Designing a minibinder against a Corallincola STAS/SEC14 domain-containing protein

The target is a STAS/SEC14 domain-containing protein from Corallincola.

Target sequence: MNQESLAAHGQWKFAVENNLMMLTVSGSFNSQGIQLMHKSIALQLADQRYIPDKAYVDAGHWALSTPDSEDAVRHLHARMKQIGLRRVAYVIANVHIRKMVLEQLWQAHPEVKRGYFSTPQEALNWLNNDNQCDLTG

Starting binder: SLYRFRGATDEQQAILDELLEVAEAKTDELRASTEAKGPLTEEEDERLWAVEFRARQIAPRAVRELKDGASYDVVEEALEEIDELVESN

The two are predicted to dock like this:
Amino acid sequence: MNQESLAAHGQWKFAVENNLMMLTVSGSFNSQGIQLMHKSIALQLADQRYIPDKAYVDAGHWALSTPDSEDAVRHLHARMKQIGLRRVAYVIANVHIRKMVLEQLWQAHPEVKRGYFSTPQEALNWLNNDNQCDLTG
Amino acid sequence: SLYRFRGATDEQQAILDELLEVAEAKTDELRASTEAKGPLTEEEDERLWAVEFRARQIAPRAVRELKDGASYDVVEEALEEIDELVESN
Repeated sequence: MNQESLAAHGQWKFAVENNLMMLTVSGSFNSQGIQLMHKSIALQLADQRYIPDKAYVDAGHWALSTPDSEDAVRHLHARMKQIGLRRVAYVIANVHIRKMVLEQLWQAHPEVKRGYFSTPQEALNWLNNDNQCDLTG
Repeated sequence: SLYRFRGATDEQQAILDELLEVAEAKTDELRASTEAKGPLTEEEDERLWAVEFRARQIAPRAVRELKDGASYDVVEEALEEIDELVESN
């Protein structure tokens, strides 16, 4: 019996496209859902010849995760930093509340730059323009 | 399987799944033996994960070679590479 099939909650889709990690998440995740997503992402990255250092996350339909999932999310963030992630752009609804939650989950890794946007176009533009000598504070 | 290798035959996919299972089992043993000596430091945890990730890379590489016409010897070589990686860490 697969433990993940018994209890995991949350939906995701992951791919590497255009030298970006592309993730869409929806629903409410519990710890087992985050762990299953993490395993799936790691397997797909292990198949890549070159691992991107930028990620795009569409979280527009993401419901807040249960408190028990926070350690699993911090673990995923640590692994993404370890593998070389430098920038992540989020598309989120209700930017202020979601931004606060995500900043707390990224607190151990201030070197990973984060952007928060209400539209995919803004998020992708931010990821592309970072490589053009943009002065940011 | 959490991952379908693009363009693989059913036999090649089964080989991929078995190699990934072996990599996971052997790196799980390494992690468990390290944890038996006491709680992992952050440095030990990072090292173990790097080994786990490198072990996962071996399977798709071997199956890609099979897709390109390599002999089944690459499967045995992949198993040996997993063993060597784990034993050296």

All structures and binding effects described here are computed, not measured.

What happens with Y72E, in the binder's third helix? The mutant is a far poorer predicted binder than the starting design, which remains the parent sequence. Y72 has no steady contact with the target, yet the mutant cannot be placed reliably. The contacts do not explain this; perhaps the tyrosine supports the binder's own fold.

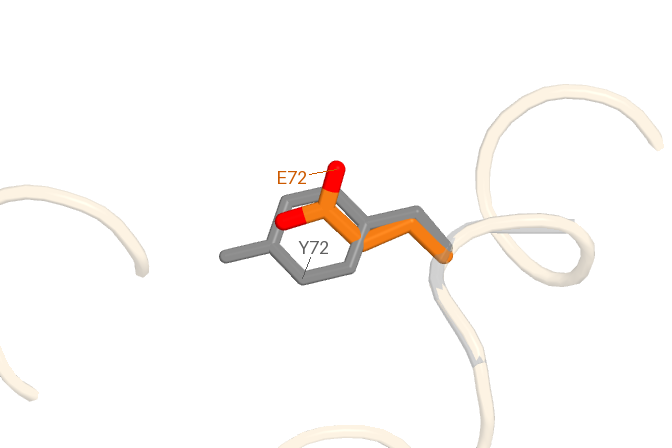
Y72E overlaid on the parent's pose, with the old side chain gray and the new one orange; target residues, blue in close-ups, are too distant to appear. Throughout, dashed lines are the polar contacts of just the one model drawn; the text follows the consensus of the predictions, so the two can differ.

How does P60A, in the binder's second helix, fare? It gives a better predicted binder and is carried forward. Alanine rests against the target's D47, just as proline does. Since proline lacks the backbone hydrogen that a helix uses for bonding, the gain may come from a more regular helix.

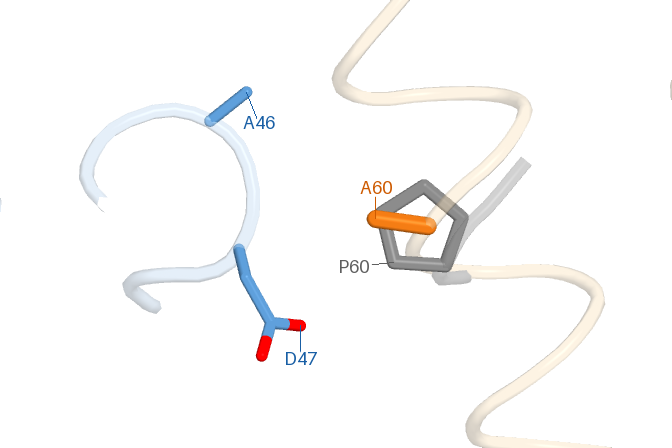
P60A beside target residues A46 and D47.

What if E46R reverses a charge on the same helix? The result is a poorer predicted binder. Both residues lie against the target's Q82 and form a backbone hydrogen bond with it. Elsewhere, binder L2 gains contact with target S40, while binder Y3 loses its packing against target D47. Arginine may be unwelcome near the target's positive R79.

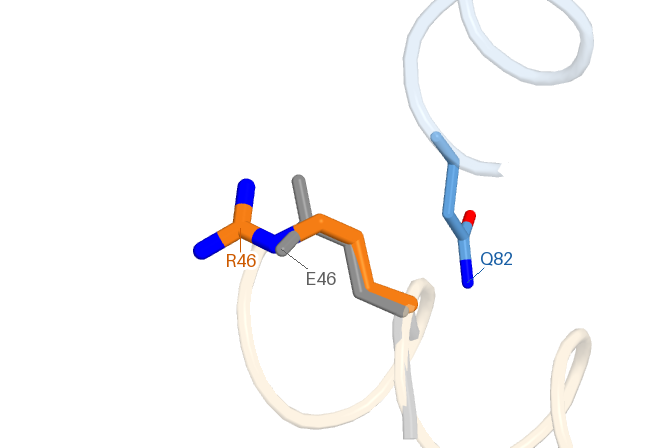
E46R with the target's Q82.

What does L2Q do in the binder's opening loop? It makes a poorer predicted binder. Leucine nestles against the target's L36, K39 and L43, whereas glutamine finds no lasting partner, and the salt bridge from binder E24 to target K39 also disappears. A polar amide probably suits this largely greasy patch less well.

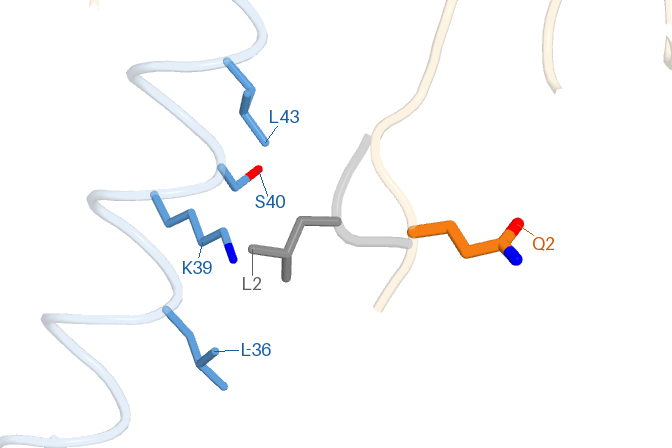
L2Q with target residues L36, K39, S40 and L43.

What comes of L20W+D45E+F53Y, spanning the binder's first two helices? This mutant is a far poorer predicted binder. In the parent sequence, L20 touches target L43, D45 pairs with target R79, and F53 sits among target L45, A46, I51 and I83. The mutant has no dependable bound arrangement. Every replacement adds bulk, so crowding is plausible, but none can be singled out.

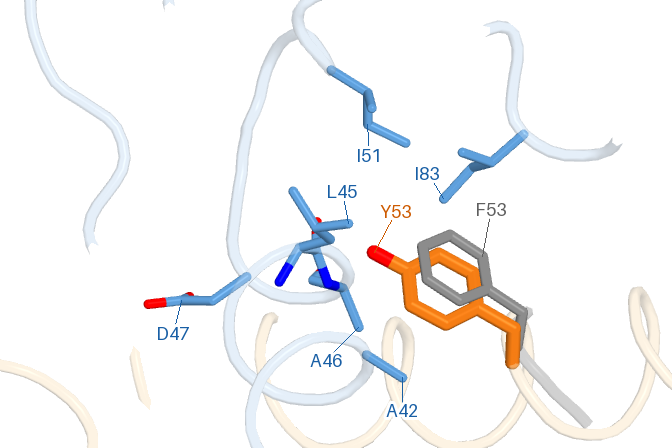
F53Y overlaid on the parent's pose, with target residues A42, L45, A46, D47, I51 and I83.

And W49D, in the binder's second helix? A far poorer predicted binder results. Tryptophan spreads across the target's R79, Q82 and I83, and with aspartate no convincing complex emerges. Although an acid might attract R79, it apparently cannot stand in for the broad surface of the ring.

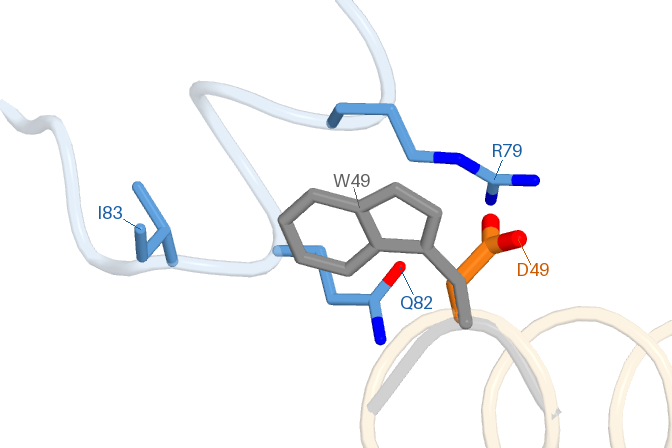
W49D overlaid on the parent's pose, with target residues R79, Q82 and I83.

Where does R56Y, further along that helix, lead? It yields a better predicted binder, which becomes the parent sequence. Tyrosine meets the target's L43 as arginine does, and binder L2 gains packing and a backbone hydrogen bond with target S40. The benefit could come from adding a ring or from removing a positive charge near the target's K39.

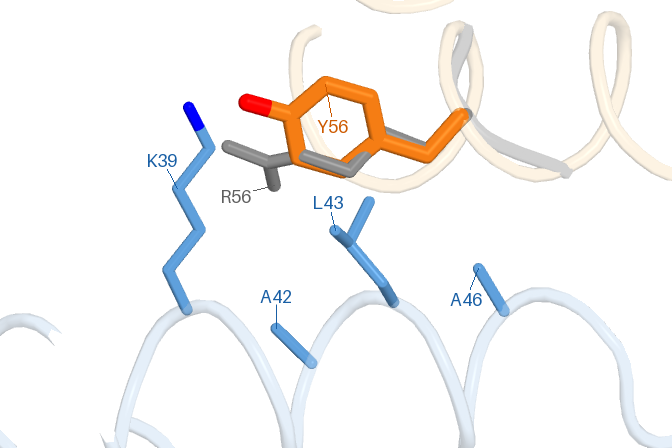
R56Y with target residues K39, A42, L43 and A46.

What about F5E, in the binder's opening loop? This is a better predicted binder, and the replacement is kept. Phenylalanine leans on the target's D47, while glutamate puts a negative charge beside that acid. Like charges should repel, so the contacts do not account for the gain.

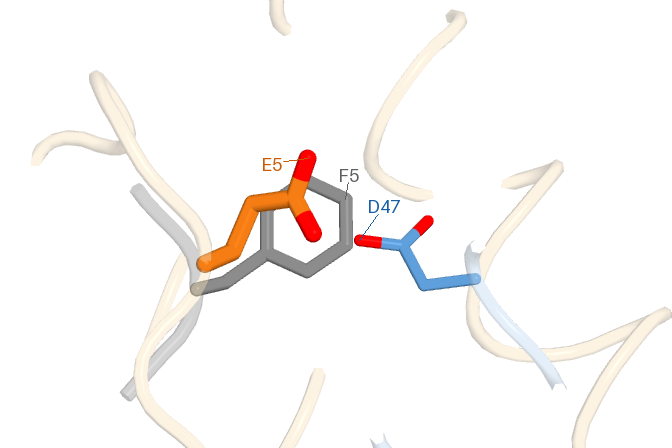
F5E next to the target's D47.

How does the binder respond to L20M+E46S+Y56R? It becomes a far poorer predicted binder. Its M20 still touches target L43, and its S46 keeps the backbone hydrogen bond to target Q82 but trades packing for further hydrogen bonding. Its R56 retains target L43 while losing the tyrosine's hydrogen bond and packing with target K39. New contacts, including a salt bridge from binder E42 to target R79, do not compensate. Restoring arginine plausibly contributes, though the effects cannot be separated here.

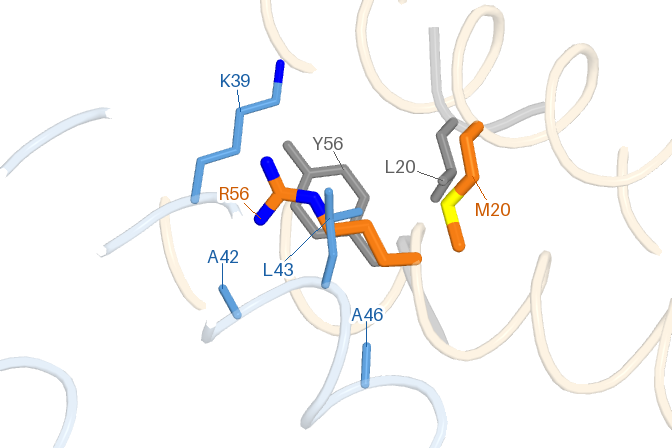
Y56R and L20M with target residues K39, A42, L43 and A46.

Does L20V, in the binder's first helix, change anything? The mutant is about as good a predicted binder as the parent sequence, which stays in place. Valine still reaches the target's L43, although binder Y56 no longer presses against target K39. A smaller hydrophobic side chain seems sufficient here.

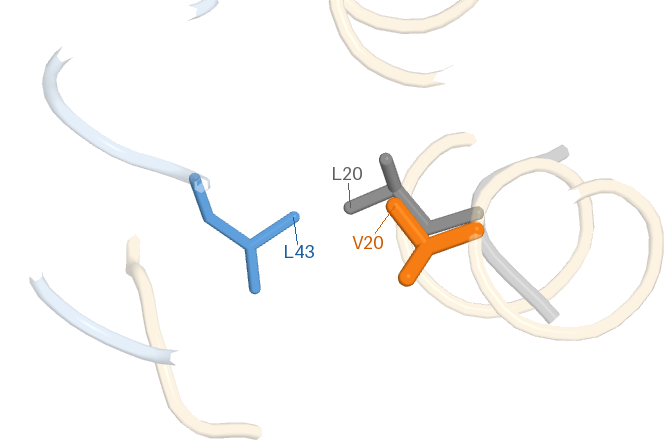
L20V beside the target's L43.

What follows from K67Q, late in the binder's second helix? The mutant is a poorer predicted binder. Neither lysine nor glutamine steadily touches the target, but binder L2 loses contact with target K39, and binder Y3 with target L43 and Q44. The lysine may help position the opening loop indirectly.

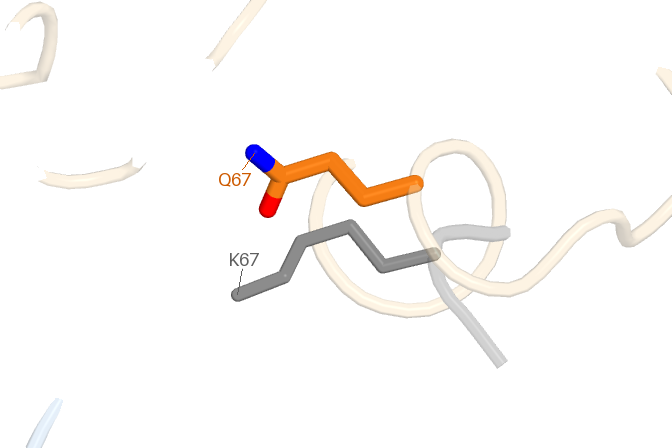
K67Q, with no target residue near enough to draw.

What is the effect of D45Y, in the binder's second helix? It produces a far poorer predicted binder. Aspartate forms a salt bridge with the target's R79, and tyrosine gives that up to lie against the target's H75. Binder W49 gains contact with target I83, while binder Y56 loses its packing against target K39. The charge pair appears to be worth more than the added packing.

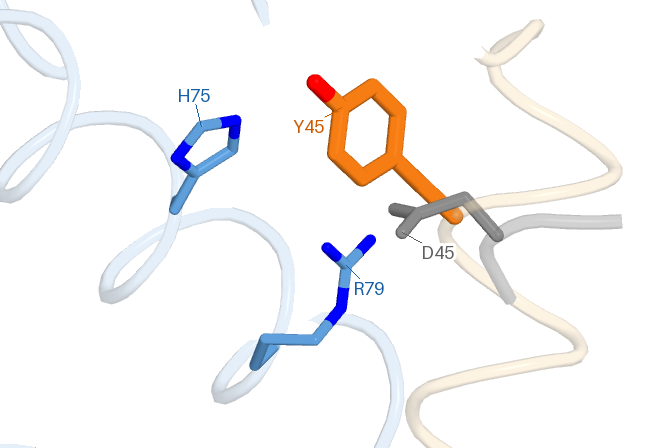
D45Y with target residues H75 and R79.

How about S33A, in the binder's first helix? It is a comparable predicted binder and is not carried forward. Neither residue has a regular partner on the target, and the serine hydroxyl seems to matter little.

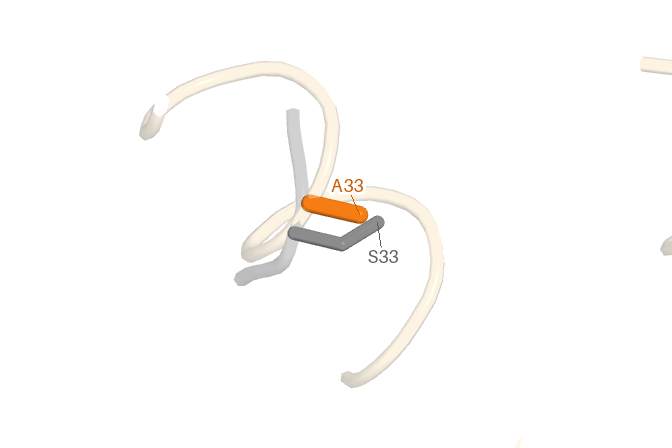
S33A, with no target residue within drawing range.

What do E5M+R6P+A25T do together? They make a better predicted binder, and all three enter the parent sequence. In the binder's loop, M5 removes the negative charge beside target D47, and both M5 and P6 only graze that residue. The former R6 has no steady target contact, nor does either residue at position 25 in the first helix. Relief of repulsion or a stiffer loop could help, but no single replacement can take the credit.

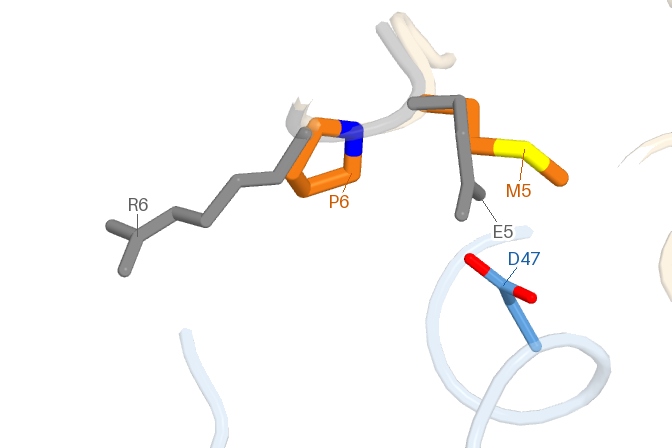
E5M and R6P near the target's D47.

What if Y56A trims the binder's tyrosine to a methyl group? The mutant is a roughly equal predicted binder, so the parent sequence keeps tyrosine. The ring covers target K39 and L43, whereas alanine just brushes target L43 and A46. Meanwhile binder E42 pairs with target R79, binder D45 hydrogen-bonds to target H75, and binder R31 no longer sits near the like charge of R79. These shifts may compensate, but the result suggests that the earlier gain owes more to losing arginine than to adding a ring.

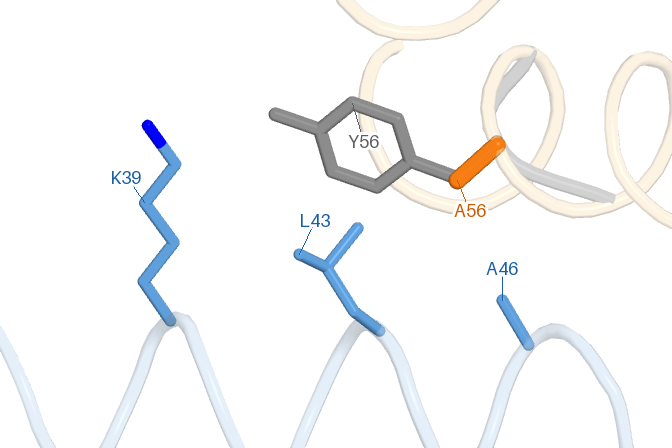
Y56A with target residues K39, L43 and A46.

How does R64L, in the binder's second helix, turn out? It leaves a poorer predicted binder. Arginine forms a salt bridge with the target's D47, while leucine can only rest against it. Losing the charge pair probably outweighs a new hydrogen bond between binder D45 and target H75.

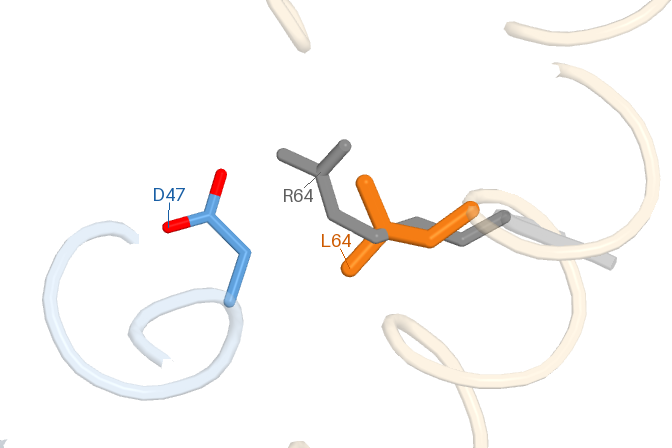
R64L beside the target's D47.

And E87A, in the binder's third helix? As a predicted binder it is about level with the parent sequence, which is retained. Neither glutamate nor alanine engages the target consistently, so this charge appears dispensable.

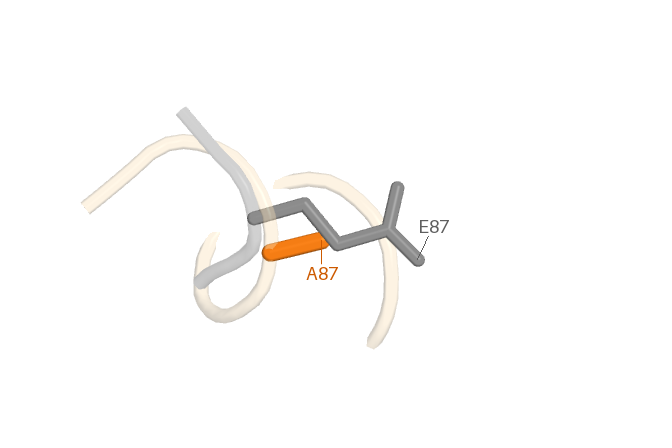
E87A, with no target residue close enough to show.

What happens with L20K+E24S+R64Q, across the binder's first two helices? The combination is a far poorer predicted binder. Binder K20 keeps contact with target L43, hydrogen-bonds to its backbone and pairs with target D47. However, binder S24 and Q64 merely skim target K39 and D47, their former salt bridge partners, and binder L2 loses contacts with target L36, K39 and S40. The lysine's new bonds seem unable to offset these losses, though the blame cannot be apportioned.

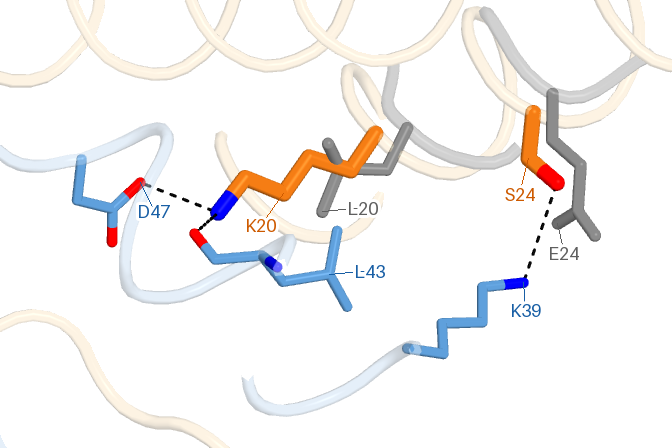
L20K and E24S with target residues K39, L43 and D47.

The best design overall carries F5M+R6P+A25T+R56Y+P60A and is a far better predicted binder than the starting design, with a confidently modelled interface.

Final binder: SLYRMPGATDEQQAILDELLEVAETKTDELRASTEAKGPLTEEEDERLWAVEFRAYQIAARAVRELKDGASYDVVEEALEEIDELVESN

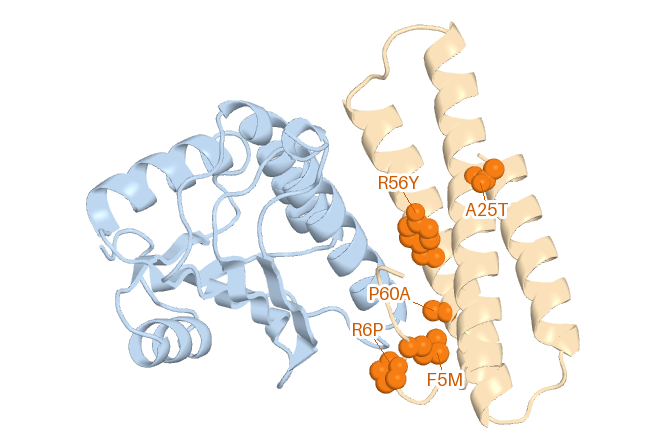
The whole final complex, with the target pale blue, the binder pale orange and the side chains that differ from the start as orange spheres.

What, then, does this target want from a binder? The predictions favor hydrophobic contact along its helices: a leucine at binder position 2 against target L36 and K39, and a large aromatic at position 49 against target R79 and Q82. Either leucine or valine serves at position 20, facing target L43. Binder Y3 lies along target L43, Q44 and D47, and binder F53 occupies the patch around target L45, I51 and I83, although neither is tested alone.

Around that packing, the predictions favor complementary charges: aspartate at binder position 45 for target R79 and arginine at 64 for target D47, with less direct support for glutamate at 24 facing target K39. Glutamate is preferred to arginine at binder position 46, alanine to proline at 60, and an uncharged residue, large or small, suits 56.

The changes to avoid, by these predictions, are making binder positions 2 or 49 polar, trading salt bridges for packing, and placing arginine at 46 or 56. Binder K67 and Y72 also deserve care, since replacing a residue with no steady target contact can still weaken predicted binding.